# Reading an antibody interface on a Brevundimonas UPF0235 protein

The starting design is an antibody Fv, a pair of heavy and light variable domains, modelled against UPF0235 protein IBJ06_07685 from Brevundimonas.

Starting design: VH: QITLKESGPTLVKPTQTLTLTCTFSGFSYSLYPSIDSWIRQPPGKALEWLASINSEDKKFYNPSLKSRLTVTKDTSKNQVVLTMTNMDPVDTATYYCARISFPGFGYWGQGTLVTVSS VL: DIQMTQSPSSLSTSVGDRVTITCRASQDIDDFLAWYQQKPGKAPKLLIYDADFLASGVASRFSGSGSGTDFTFTISSLQPEDVATYFCQQLGSTNRTFGQGTKLEIK

Target: MRARLSVRLTPGAAQDQVEGWGTDPNGRPVLKVRVRARPIEGKANEALVRLVADTLGLPRSAVSLVHGDRGRIKRLQITGLREAEVHARLTAL

Predicted complex (target, then binder):
């Protein structure tokens, strides 16, 4: 079981927070996430992965960044949950 | 499972306005992000995207047809409506509605052939 | 407008063969590309989105790769039920353009 999740990441924020659903400039859905970590040497990406794993109740190893990411829109792959379950848990926040 | 069905006239005259309705039935993902689209396919030809509307009511139009197109959504009826003005015989095609739900289930209606002739 | 150039326009090959179809975008679309299968008289069916992510319920012999402007769709071992026309679609801009299609036949 696996899922893919697009995330708009805001690094250097006041707190780590999964804010909920939003859209990218092309109208595609994204999960909005804020992290305290600065966008330096992968620290923000590591904080993102940890926060999403914790939010979903999964081990950190079940959440990974898909290579080829751009700007603040990140793509995560999640193992151990079906896509519908990932969405249900993130929508219930 | 969601099903989609296109409804509307199958024959229109040149210059008339076409209105097509896409009705969604089955399990609803109204709480999930989605993009609902209208696509057409002239007989034997490629697919052409017409318009999209997302779960936040943002609307996107094919630039070459934008002046002729309107897409709207009625969530209480589970419907997406396309209006296309000034129909011409070259607009003869099968018209599809489709939904791409995040996390990416793609659903298509069976399509409806719209013939434009005098 | 982002143009999608799909090749080949048609392909005839044998059951069990590996099939490769390509799409090239006129501009960088990141990985915002989908692949569809369309059988005669039927609506298209989504196979792959985000260039390489298999849609739910799609057979594992289908795969996709690429990013930027060059994208590849592969059937690892062609089956008789795979006879169809295949389309790519870019979703990297608000104008969601389709490729012209590839008609796949069995010898």
């Amino acid at each position: 079981m696996r899922a893919r999740l697009s995330v708009r990441l805001t690094p250097g924020a006041a707190q780590d927070q999964v804010e909920g659903w939003g859209t990218d400039p092309n109208g595609r859905p994204v999960l909005k996430v804020r992290v305290r970590a600065r966008p330096i040497e992968g620290k923000a990406n590591e904080a993102l992965v940890r926060l999403v794993a914790d939010t979903l109740g999964l081990p950190r190893s079940a959440v990974s960044l898909v290579h080829g990411d751009r700007g603040r829109i990140k793509r995560l792959q999640i193992t151990g949950l079906r896509e519908a379950e990932v969405h249900a848990r993130l929508t219930a926040l | 499972q969601i099903t989609l069905k296109e409804s509307g006239p199958t024959l229109v005259k040149p210059t008339q306005t076409l209105t097509l309705t896409c009705t969604f039935s089955g399990f609803s993902y109204s709480l999930y992000p989605s993009i609902d689209s209208w696509i057409r396919q002239p007989p034997g030809k490629a697919l052409e995207w017409l318009a999209s509307i997302n779960s936040e009511d943002k609307k996107f139009y094919n630039p070459s047809l934008k002046s002729r197109l309107t897409v709207t959504k009625d969530t209480s009826k589970n419907q997406v409506v396309l209006t296309m003005t000034n129909m011409d015989p070259v607009d003869t095609a099968t018209y599809y509605c489709a939904r791409i739900s995040f996390p990416g289930f793609g659903y298509w209606g069976q399509g409806t052939l719209v013939t434009v002739s005098s | 407008d982002i143009q999608m150039t799909q090749s080949p326009s048609s392909l005839s090959t044998s059951v069990g063969d590996r099939v490769t179809i390509t799409c090239r975008a006129s501009q960088d679309i990141d990985d915002f590309l989908a692949w569809y299968q369309q059988k005669p008289g039927k609506a298209p069916k989504l196979l792959i989105y985000d260039a390489d992510f298999l849609a739910s319920g799609v057979a594992s012999r289908f795969s996709g790769s690429g990013s930027g402007t060059d994208f590849t769709f592969t059937i690892s071992s062609l089956q008789p039920e795979d006879v169809a026309t295949y389309f790519c679609q870019q979703l990297g801009s608000t104008n969601r353009t389709f490729g012209q299609g590839t008609k796949l036949e069995i010898k």

The heavy chain lays Pro33 and Phe102 against a patch of rings formed by target Trp21, Pro29 and His87. The light chain faces a more basic surface, where its aspartates 30, 31, 50 and 52 form salt bridges with target arginines, including Arg4 and Arg75.

Numbering is sequential along each chain and follows no antibody scheme. Both the structures and the effects of each mutation are computed predictions, not measurements. Each variant is built from and compared with the working design, the best so far.

## Variant 1: heavy phenylalanine 102 to tyrosine

What is the verdict on adding this hydroxyl?

Result: Predicted to be neutral, so it is not kept. This CDR-H3 ring stays against target Leu5 and Pro29 and gains a hydrogen bond to Ser6, but leaves Trp21 and His87. The gain and losses may cancel.

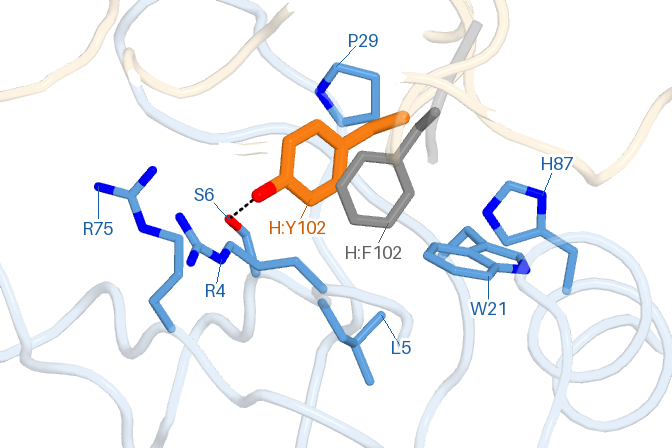
Heavy phenylalanine 102 to tyrosine near target Leu5, Ser6 and Pro29, with the old side chain gray, the new one orange and target residues blue. Dashes in these pictures mark polar contacts in a single prediction; the discussion ignores those that don't recur across predictions.

## Variant 2: heavy asparagine 54 to serine, light phenylalanine 53 to methionine

Briefly, what does this pair do to binding?

Result: No predicted effect, and neither is kept. Heavy position 54 only grazes target Thr23 and Gly27 either way. Light Met53 loses target Glu83 but still covers Arg2, Ala3 and Arg4, suggesting that a flexible nonpolar chain can replace the ring.

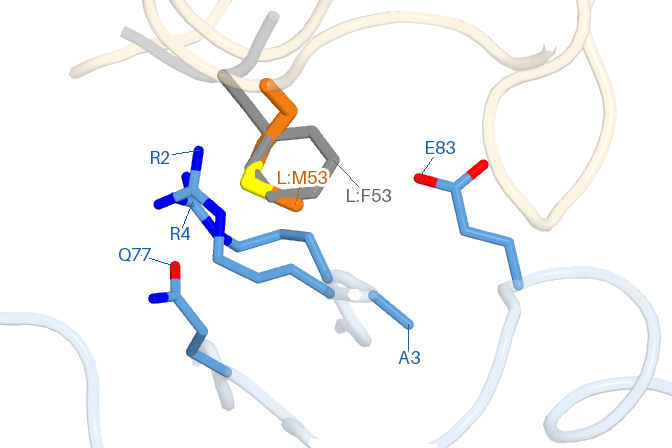
Light phenylalanine 53 to methionine, with target Arg2, Ala3, Arg4 and Glu83.

## Variant 3: light aspartate 31 to tryptophan

Does a large ring here help or hurt?

Result: It is predicted to help and joins the working design. This CDR-L1 position trades a salt bridge with target Arg75 for packing against His67, Gly68 and Arg75. The broader contact plausibly outweighs the lost charge pair, even though light Asp30 also releases target Arg70.

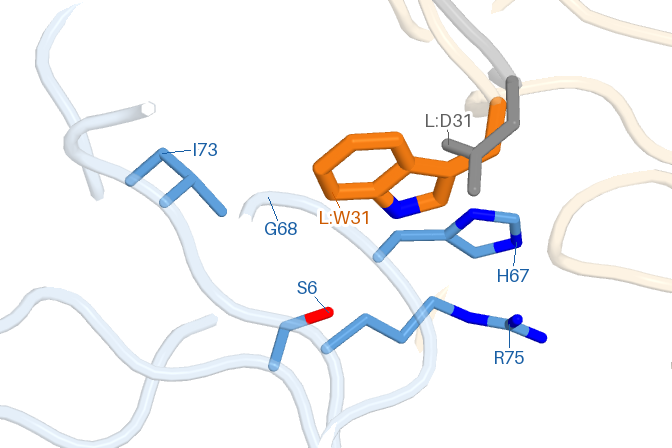
Light aspartate 31 to tryptophan, with target His67, Gly68 and Arg75.

## Variant 4: light tyrosine 49 to lysine

What is the verdict on this framework mutation?

Result: Neutral in the prediction, so tyrosine stays. A hydrogen bond to target Glu83 becomes a salt bridge, but the lysine also sits near target Arg75. Repulsion may offset the new attraction.

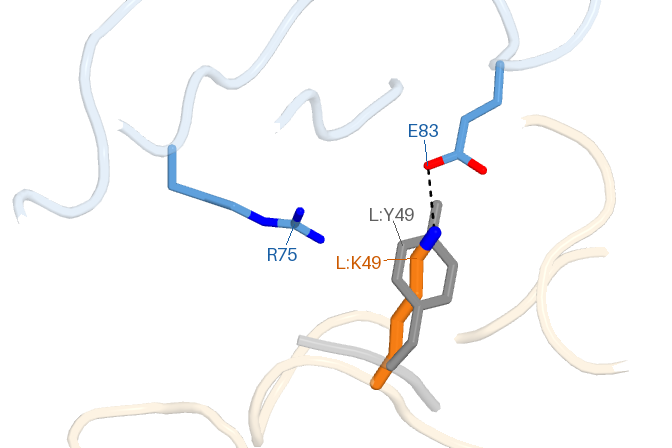
Light tyrosine 49 to lysine, with target Arg75 and Glu83.

## Variant 5: heavy phenylalanine 102 to arginine, light aspartate 50 to arginine

In brief, how do these arginines affect binding?

Result: They greatly impair predicted binding and are dropped. Light position 50 loses its salt bridge to target Arg75 and pairs with Glu83, close to the like charge of Arg4. Heavy Arg102 keeps target His87 but loses Trp21, and the antibody shifts. Charge reversal is a plausible cause, though either mutation could be responsible.

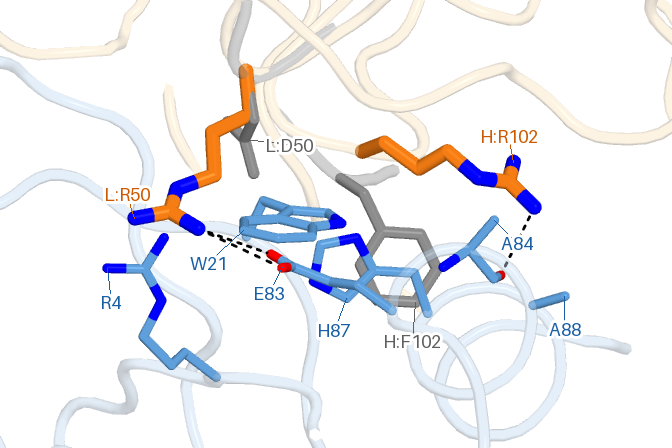
Heavy phenylalanine 102 and light aspartate 50 to arginine near target Arg4, Glu83 and His87, with the old binder laid onto the new pose.

## Variant 6: light aspartate 52 to glutamate

Does a longer acid help or hurt?

Result: It is predicted to hurt, so aspartate stays. The salt bridge from this CDR-L2 position to target Arg4 disappears, and glutamate finds no lasting partner. With charge unchanged, side-chain geometry seems to matter.

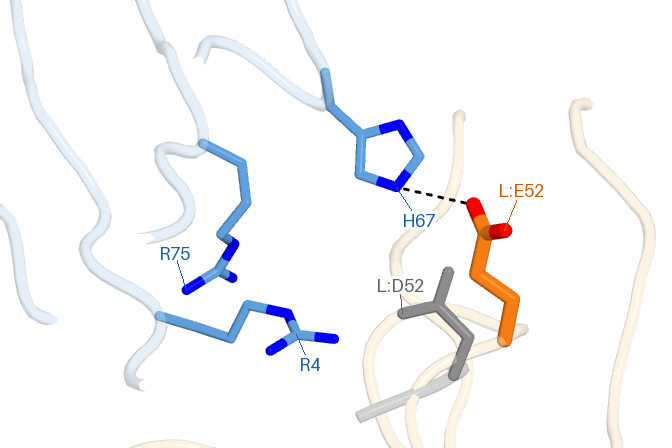
Light aspartate 52 to glutamate, with target Arg4, His67 and Arg75.

## Variant 7: heavy asparagine 54 to serine, light tryptophan 31 to serine

What is the verdict on these serines?

Result: Predicted to be highly beneficial, and both enter the working design. Light Ser31 still touches target His67 and now hydrogen-bonds to Arg75. Beside it, light Asp30 gains a salt bridge to target Arg75, and light Phe32 settles against target Ile73 and Arg75. Heavy Ser54 rests on target Thr23.

A smaller residue may let CDR-L1 seat more closely. The heavy mutation also appears in the neutral variant 2, which hints that the light one matters more, but neither is tested alone.

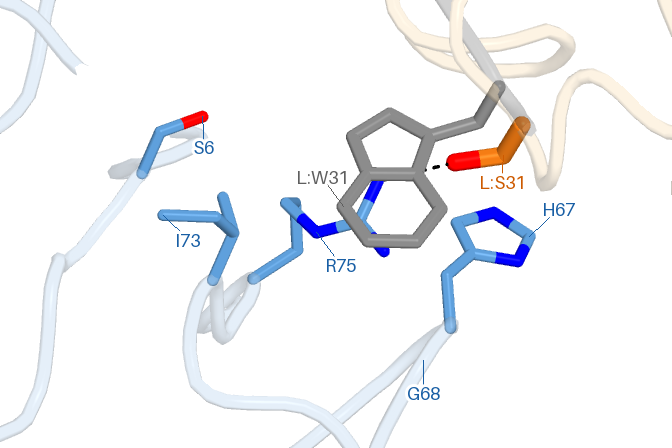
Light tryptophan 31 to serine, with target His67, Ile73 and Arg75.

## Variant 8: heavy leucine 31 to threonine, heavy phenylalanine 102 to tryptophan

Briefly, what happens to binding?

Result: No change is predicted, and neither is kept. Heavy position 31 touches target Thr91 either way. Heavy Trp102 covers much the same patch as phenylalanine, adding target Val86 but losing Ser6 and a backbone hydrogen bond to His87.

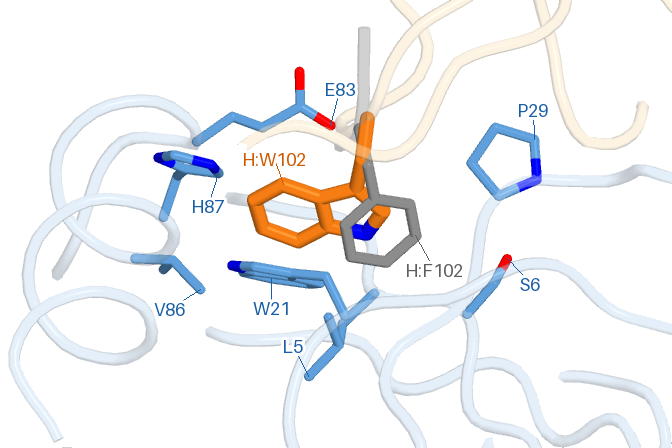
Heavy phenylalanine 102 to tryptophan, with target Trp21, Pro29, Val86 and His87.

## Variant 9: heavy glutamate 56 to phenylalanine

Does this CDR-H2 ring help or hurt?

Result: Neither, as modelled, so glutamate stays. A hydrogen bond to target Thr23 gives way to contact with Trp21, while contact with Gly22 persists. The exchange of polar for nonpolar contact appears roughly even.

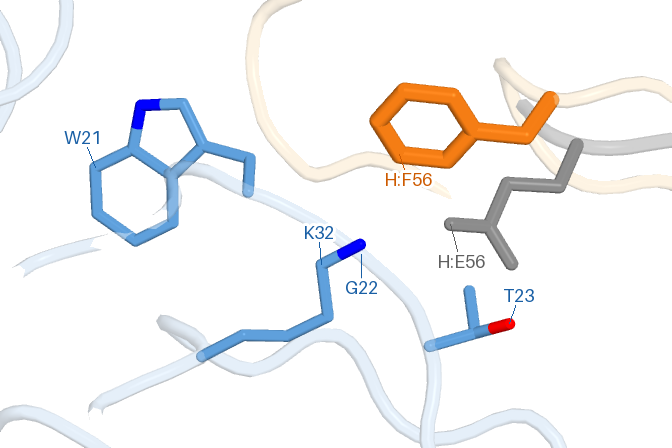
Heavy glutamate 56 to phenylalanine, with target Trp21, Gly22 and Thr23.

## Variant 10: heavy phenylalanine 102 to serine, light tyrosine 49 to asparagine

What is the verdict on removing both rings?

Result: Computed to be neutral, so the rings stay. Heavy Ser102 offers only a hydrogen bond to target Ser6, and light Asn49 loses target Arg4 and Glu83. New contacts may compensate: heavy Ile35 and Phe60 meet target Thr23, and heavy Ile100 meets target Pro29.

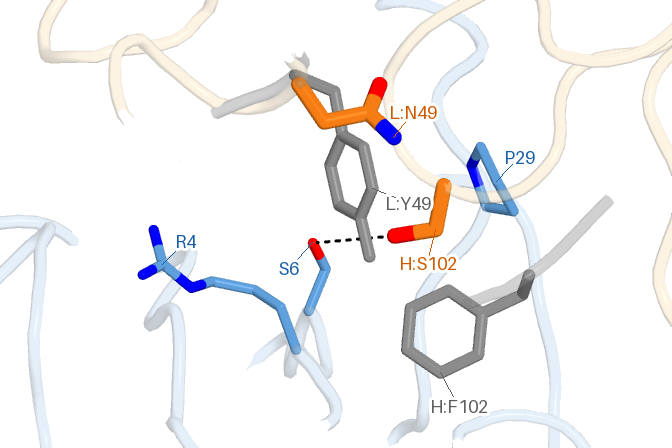
Heavy phenylalanine 102 to serine and light tyrosine 49 to asparagine, with target Arg4, Ser6 and Pro29 and the old binder laid onto the new pose.

## Variant 11: heavy phenylalanine 102 to tyrosine

In short, how does tyrosine affect binding in the current working design?

Result: Again no effect is predicted, and phenylalanine stays. Tyrosine lies against target Leu5, Trp21 and His87, giving up Ser6, Pro29 and the backbone hydrogen bond to His87. The patch seems to accept several arrangements.

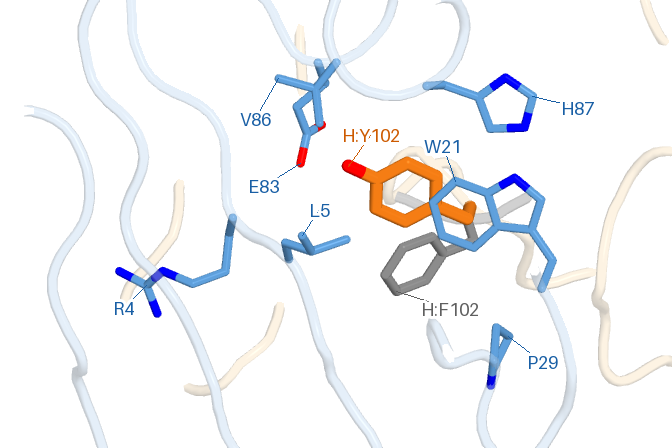
Heavy phenylalanine 102 to tyrosine, with target Leu5, Trp21 and His87.

## Variant 12: heavy phenylalanine 105 to leucine, light phenylalanine 53 to glutamine

Does this pair help or hurt?

Result: It is expected to hurt and is dropped. Heavy Leu105 no longer reaches target Ala84. Light Gln53 exchanges packing along target Arg2, Ala3 and Arg4 for a hydrogen bond to the Arg2 backbone and contact with Glu83. Lost nonpolar contact at either position could explain the decline.

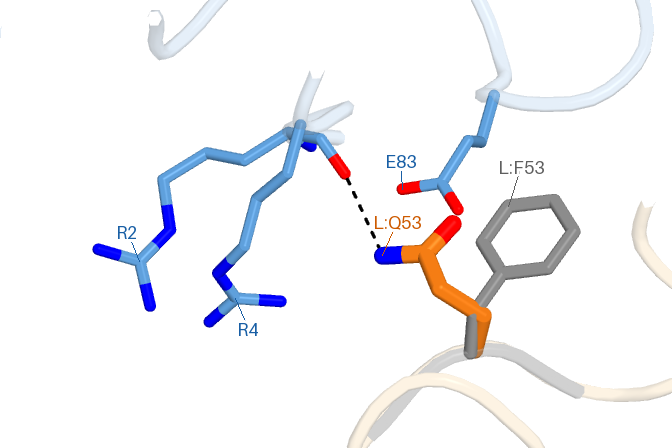
Light phenylalanine 53 to glutamine near target Arg2, Arg4 and Glu83, with the old binder laid onto the new pose.

## Variant 13: light aspartate 30 to glutamate, light aspartate 52 to threonine

What is the verdict on replacing these aspartates?

Result: Predicted to be detrimental, so both aspartates stay. Light Glu30 preserves the salt bridge to target Arg75. Light Thr52 loses the bridge to target Arg4 and a hydrogen bond to His67, bonding to Arg2 instead. That makes position 52 the likelier cause, although the pair does not isolate it.

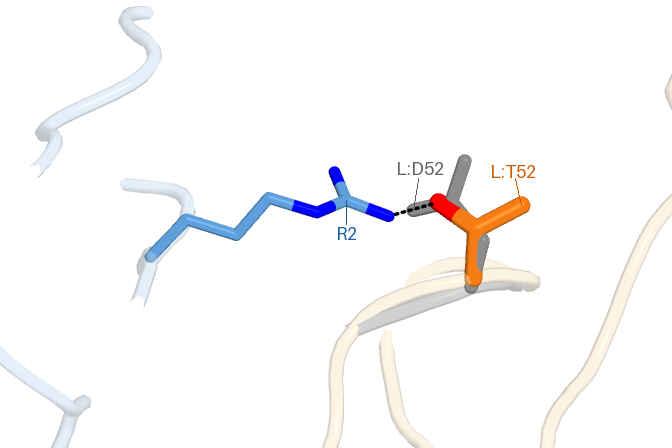
Light aspartate 52 to threonine near target Arg2, with the old binder laid onto the new pose.

## Variant 14: light aspartate 52 to glutamate

Briefly, what does glutamate do to binding with the serines in place?

Result: It sharply impairs modelled binding and is dropped. Glutamate pairs with target Arg2, abandoning Arg4 and His67. Across the interface, heavy Pro33 loses target Trp21 and heavy Glu56 loses its bond to target Thr23, suggesting that the extra length disturbs the whole fit.

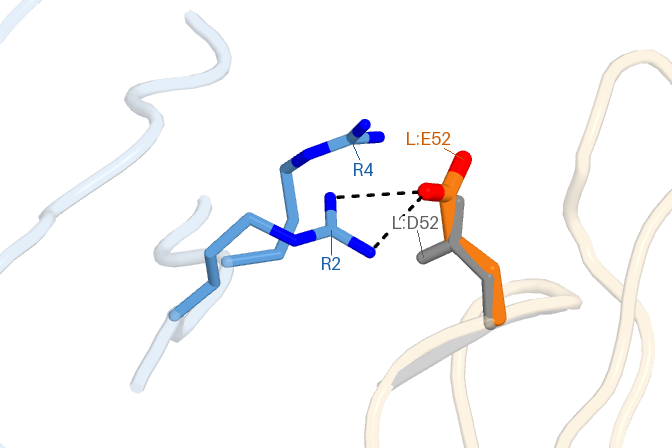
Light aspartate 52 to glutamate near target Arg2 and Arg4, with the old binder laid onto the new pose.

## Variant 15: heavy tyrosine 32 to serine, light aspartate 52 to arginine

Do these mutations help or hurt?

Result: They are predicted to hurt badly, and neither is kept. Light Arg52 puts positive charge beside target Arg2 and Arg4, probably turning attraction into repulsion. Heavy Ser32 loses the tyrosine's contact with target His87, which may add to the cost.

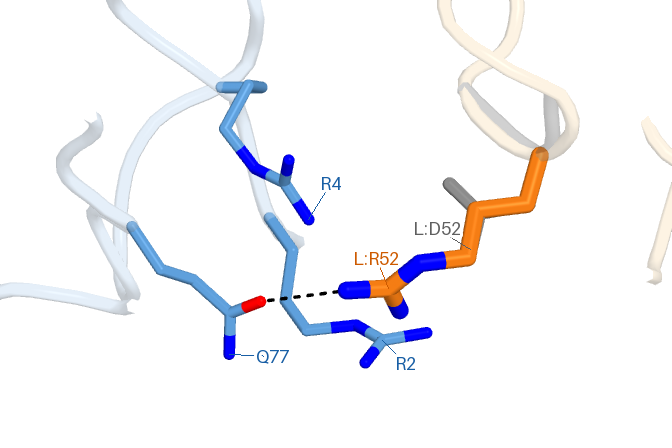
Light aspartate 52 to arginine near target Arg2, Arg4 and Gln77, with the old binder laid onto the new pose.

## Variant 16: heavy proline 33 to serine, light aspartate 30 to tyrosine

What is the verdict on this combination?

Result: Strongly detrimental in the prediction, so it is dropped. Heavy Ser33 keeps target Trp21 and hydrogen-bonds to the Gly22 backbone. Light Tyr30 loses the salt bridge to target Arg75, while light Ser31 and Asp52 let go of target His67. The missing acid may be responsible, but so may the loss of proline's rigidity.

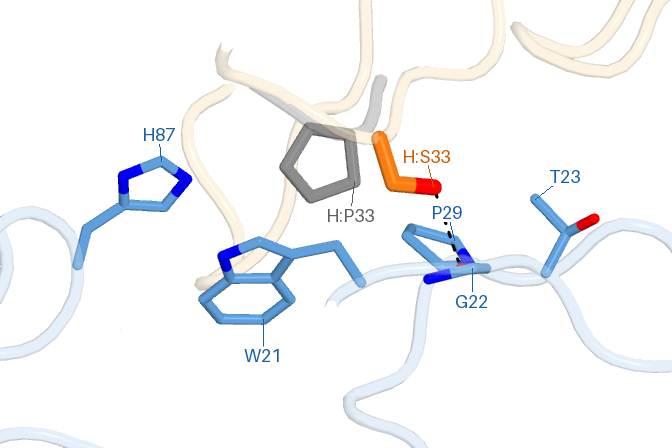
Heavy proline 33 to serine, with target Trp21, Gly22 and Pro29.

## Variant 17: heavy serine 55 to threonine, heavy glycine 104 to aspartate

In brief, how does binding respond?

Result: Predicted binding improves, and both join the working design. Neither position holds a lasting contact with the target before or after. Heavy Phe102 exchanges its backbone hydrogen bond to target His87 for packing, but the contacts do not explain the gain.

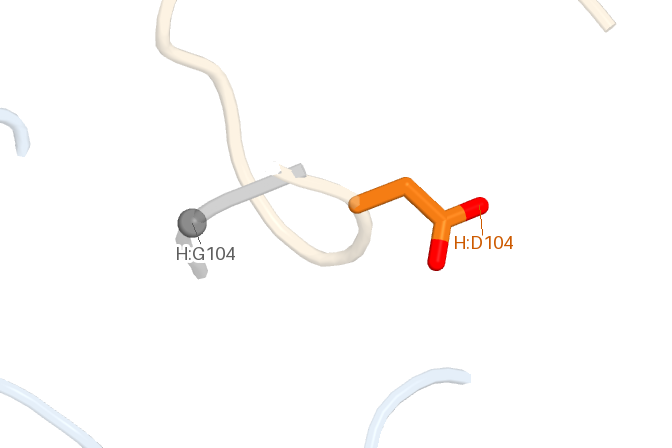
Heavy glycine 104 to aspartate, with the old binder laid onto the new pose and no target residue close enough to draw.

## The final design and what the target wants

Variant 17 is the best design overall, predicted to be far better than the start. It carries light aspartate 31 to serine, heavy asparagine 54 to serine, heavy serine 55 to threonine and heavy glycine 104 to aspartate.

Final design: VH: QITLKESGPTLVKPTQTLTLTCTFSGFSYSLYPSIDSWIRQPPGKALEWLASISTEDKKFYNPSLKSRLTVTKDTSKNQVVLTMTNMDPVDTATYYCARISFPDFGYWGQGTLVTVSS VL: DIQMTQSPSSLSTSVGDRVTITCRASQDIDSFLAWYQQKPGKAPKLLIYDADFLASGVASRFSGSGSGTDFTFTISSLQPEDVATYFCQQLGSTNRTFGQGTKLEIK

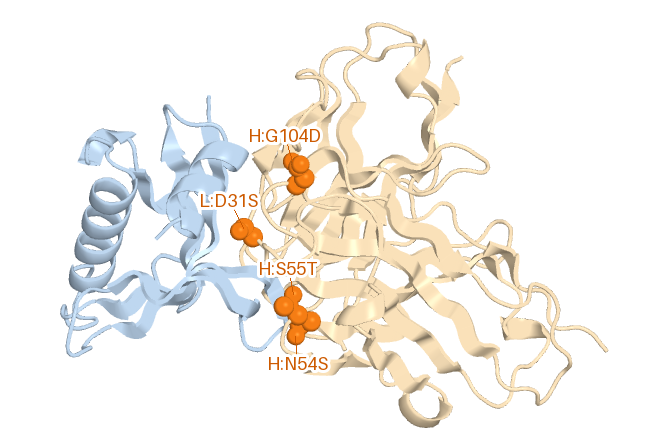
The final complex, with the target pale blue, the binder pale orange and side chains that differ from the start as orange spheres.

The predictions favor well-placed acids facing target Arg4 and Arg75, supplied by light Asp30, Asp50 and Asp52. The evidence is clearest at light 52, where even glutamate fares worse; the other two are changed only in pairs. Light 31 needs no acid, and the best designs have a small hydrogen-bonding serine there. Nonpolar side chains at light 32 and 53 lie against the same arginines.

On the heavy chain, Pro33, Phe102 and Pro103 cover target Trp21, Pro29 and the helix bearing His87. Heavy 102 is tolerant despite its contacts: tyrosine, tryptophan and serine all appear in neutral variants. Heavy 56 and light 49 also accept different chemistry without gain.

The predictions argue against lengthening or replacing light Asp52. With less certainty, because the mutations come in pairs, they also disfavor arginines at light 50 and heavy 102, losing light Asp30 together with heavy Pro33, and removing the rings at both light 53 and heavy 105.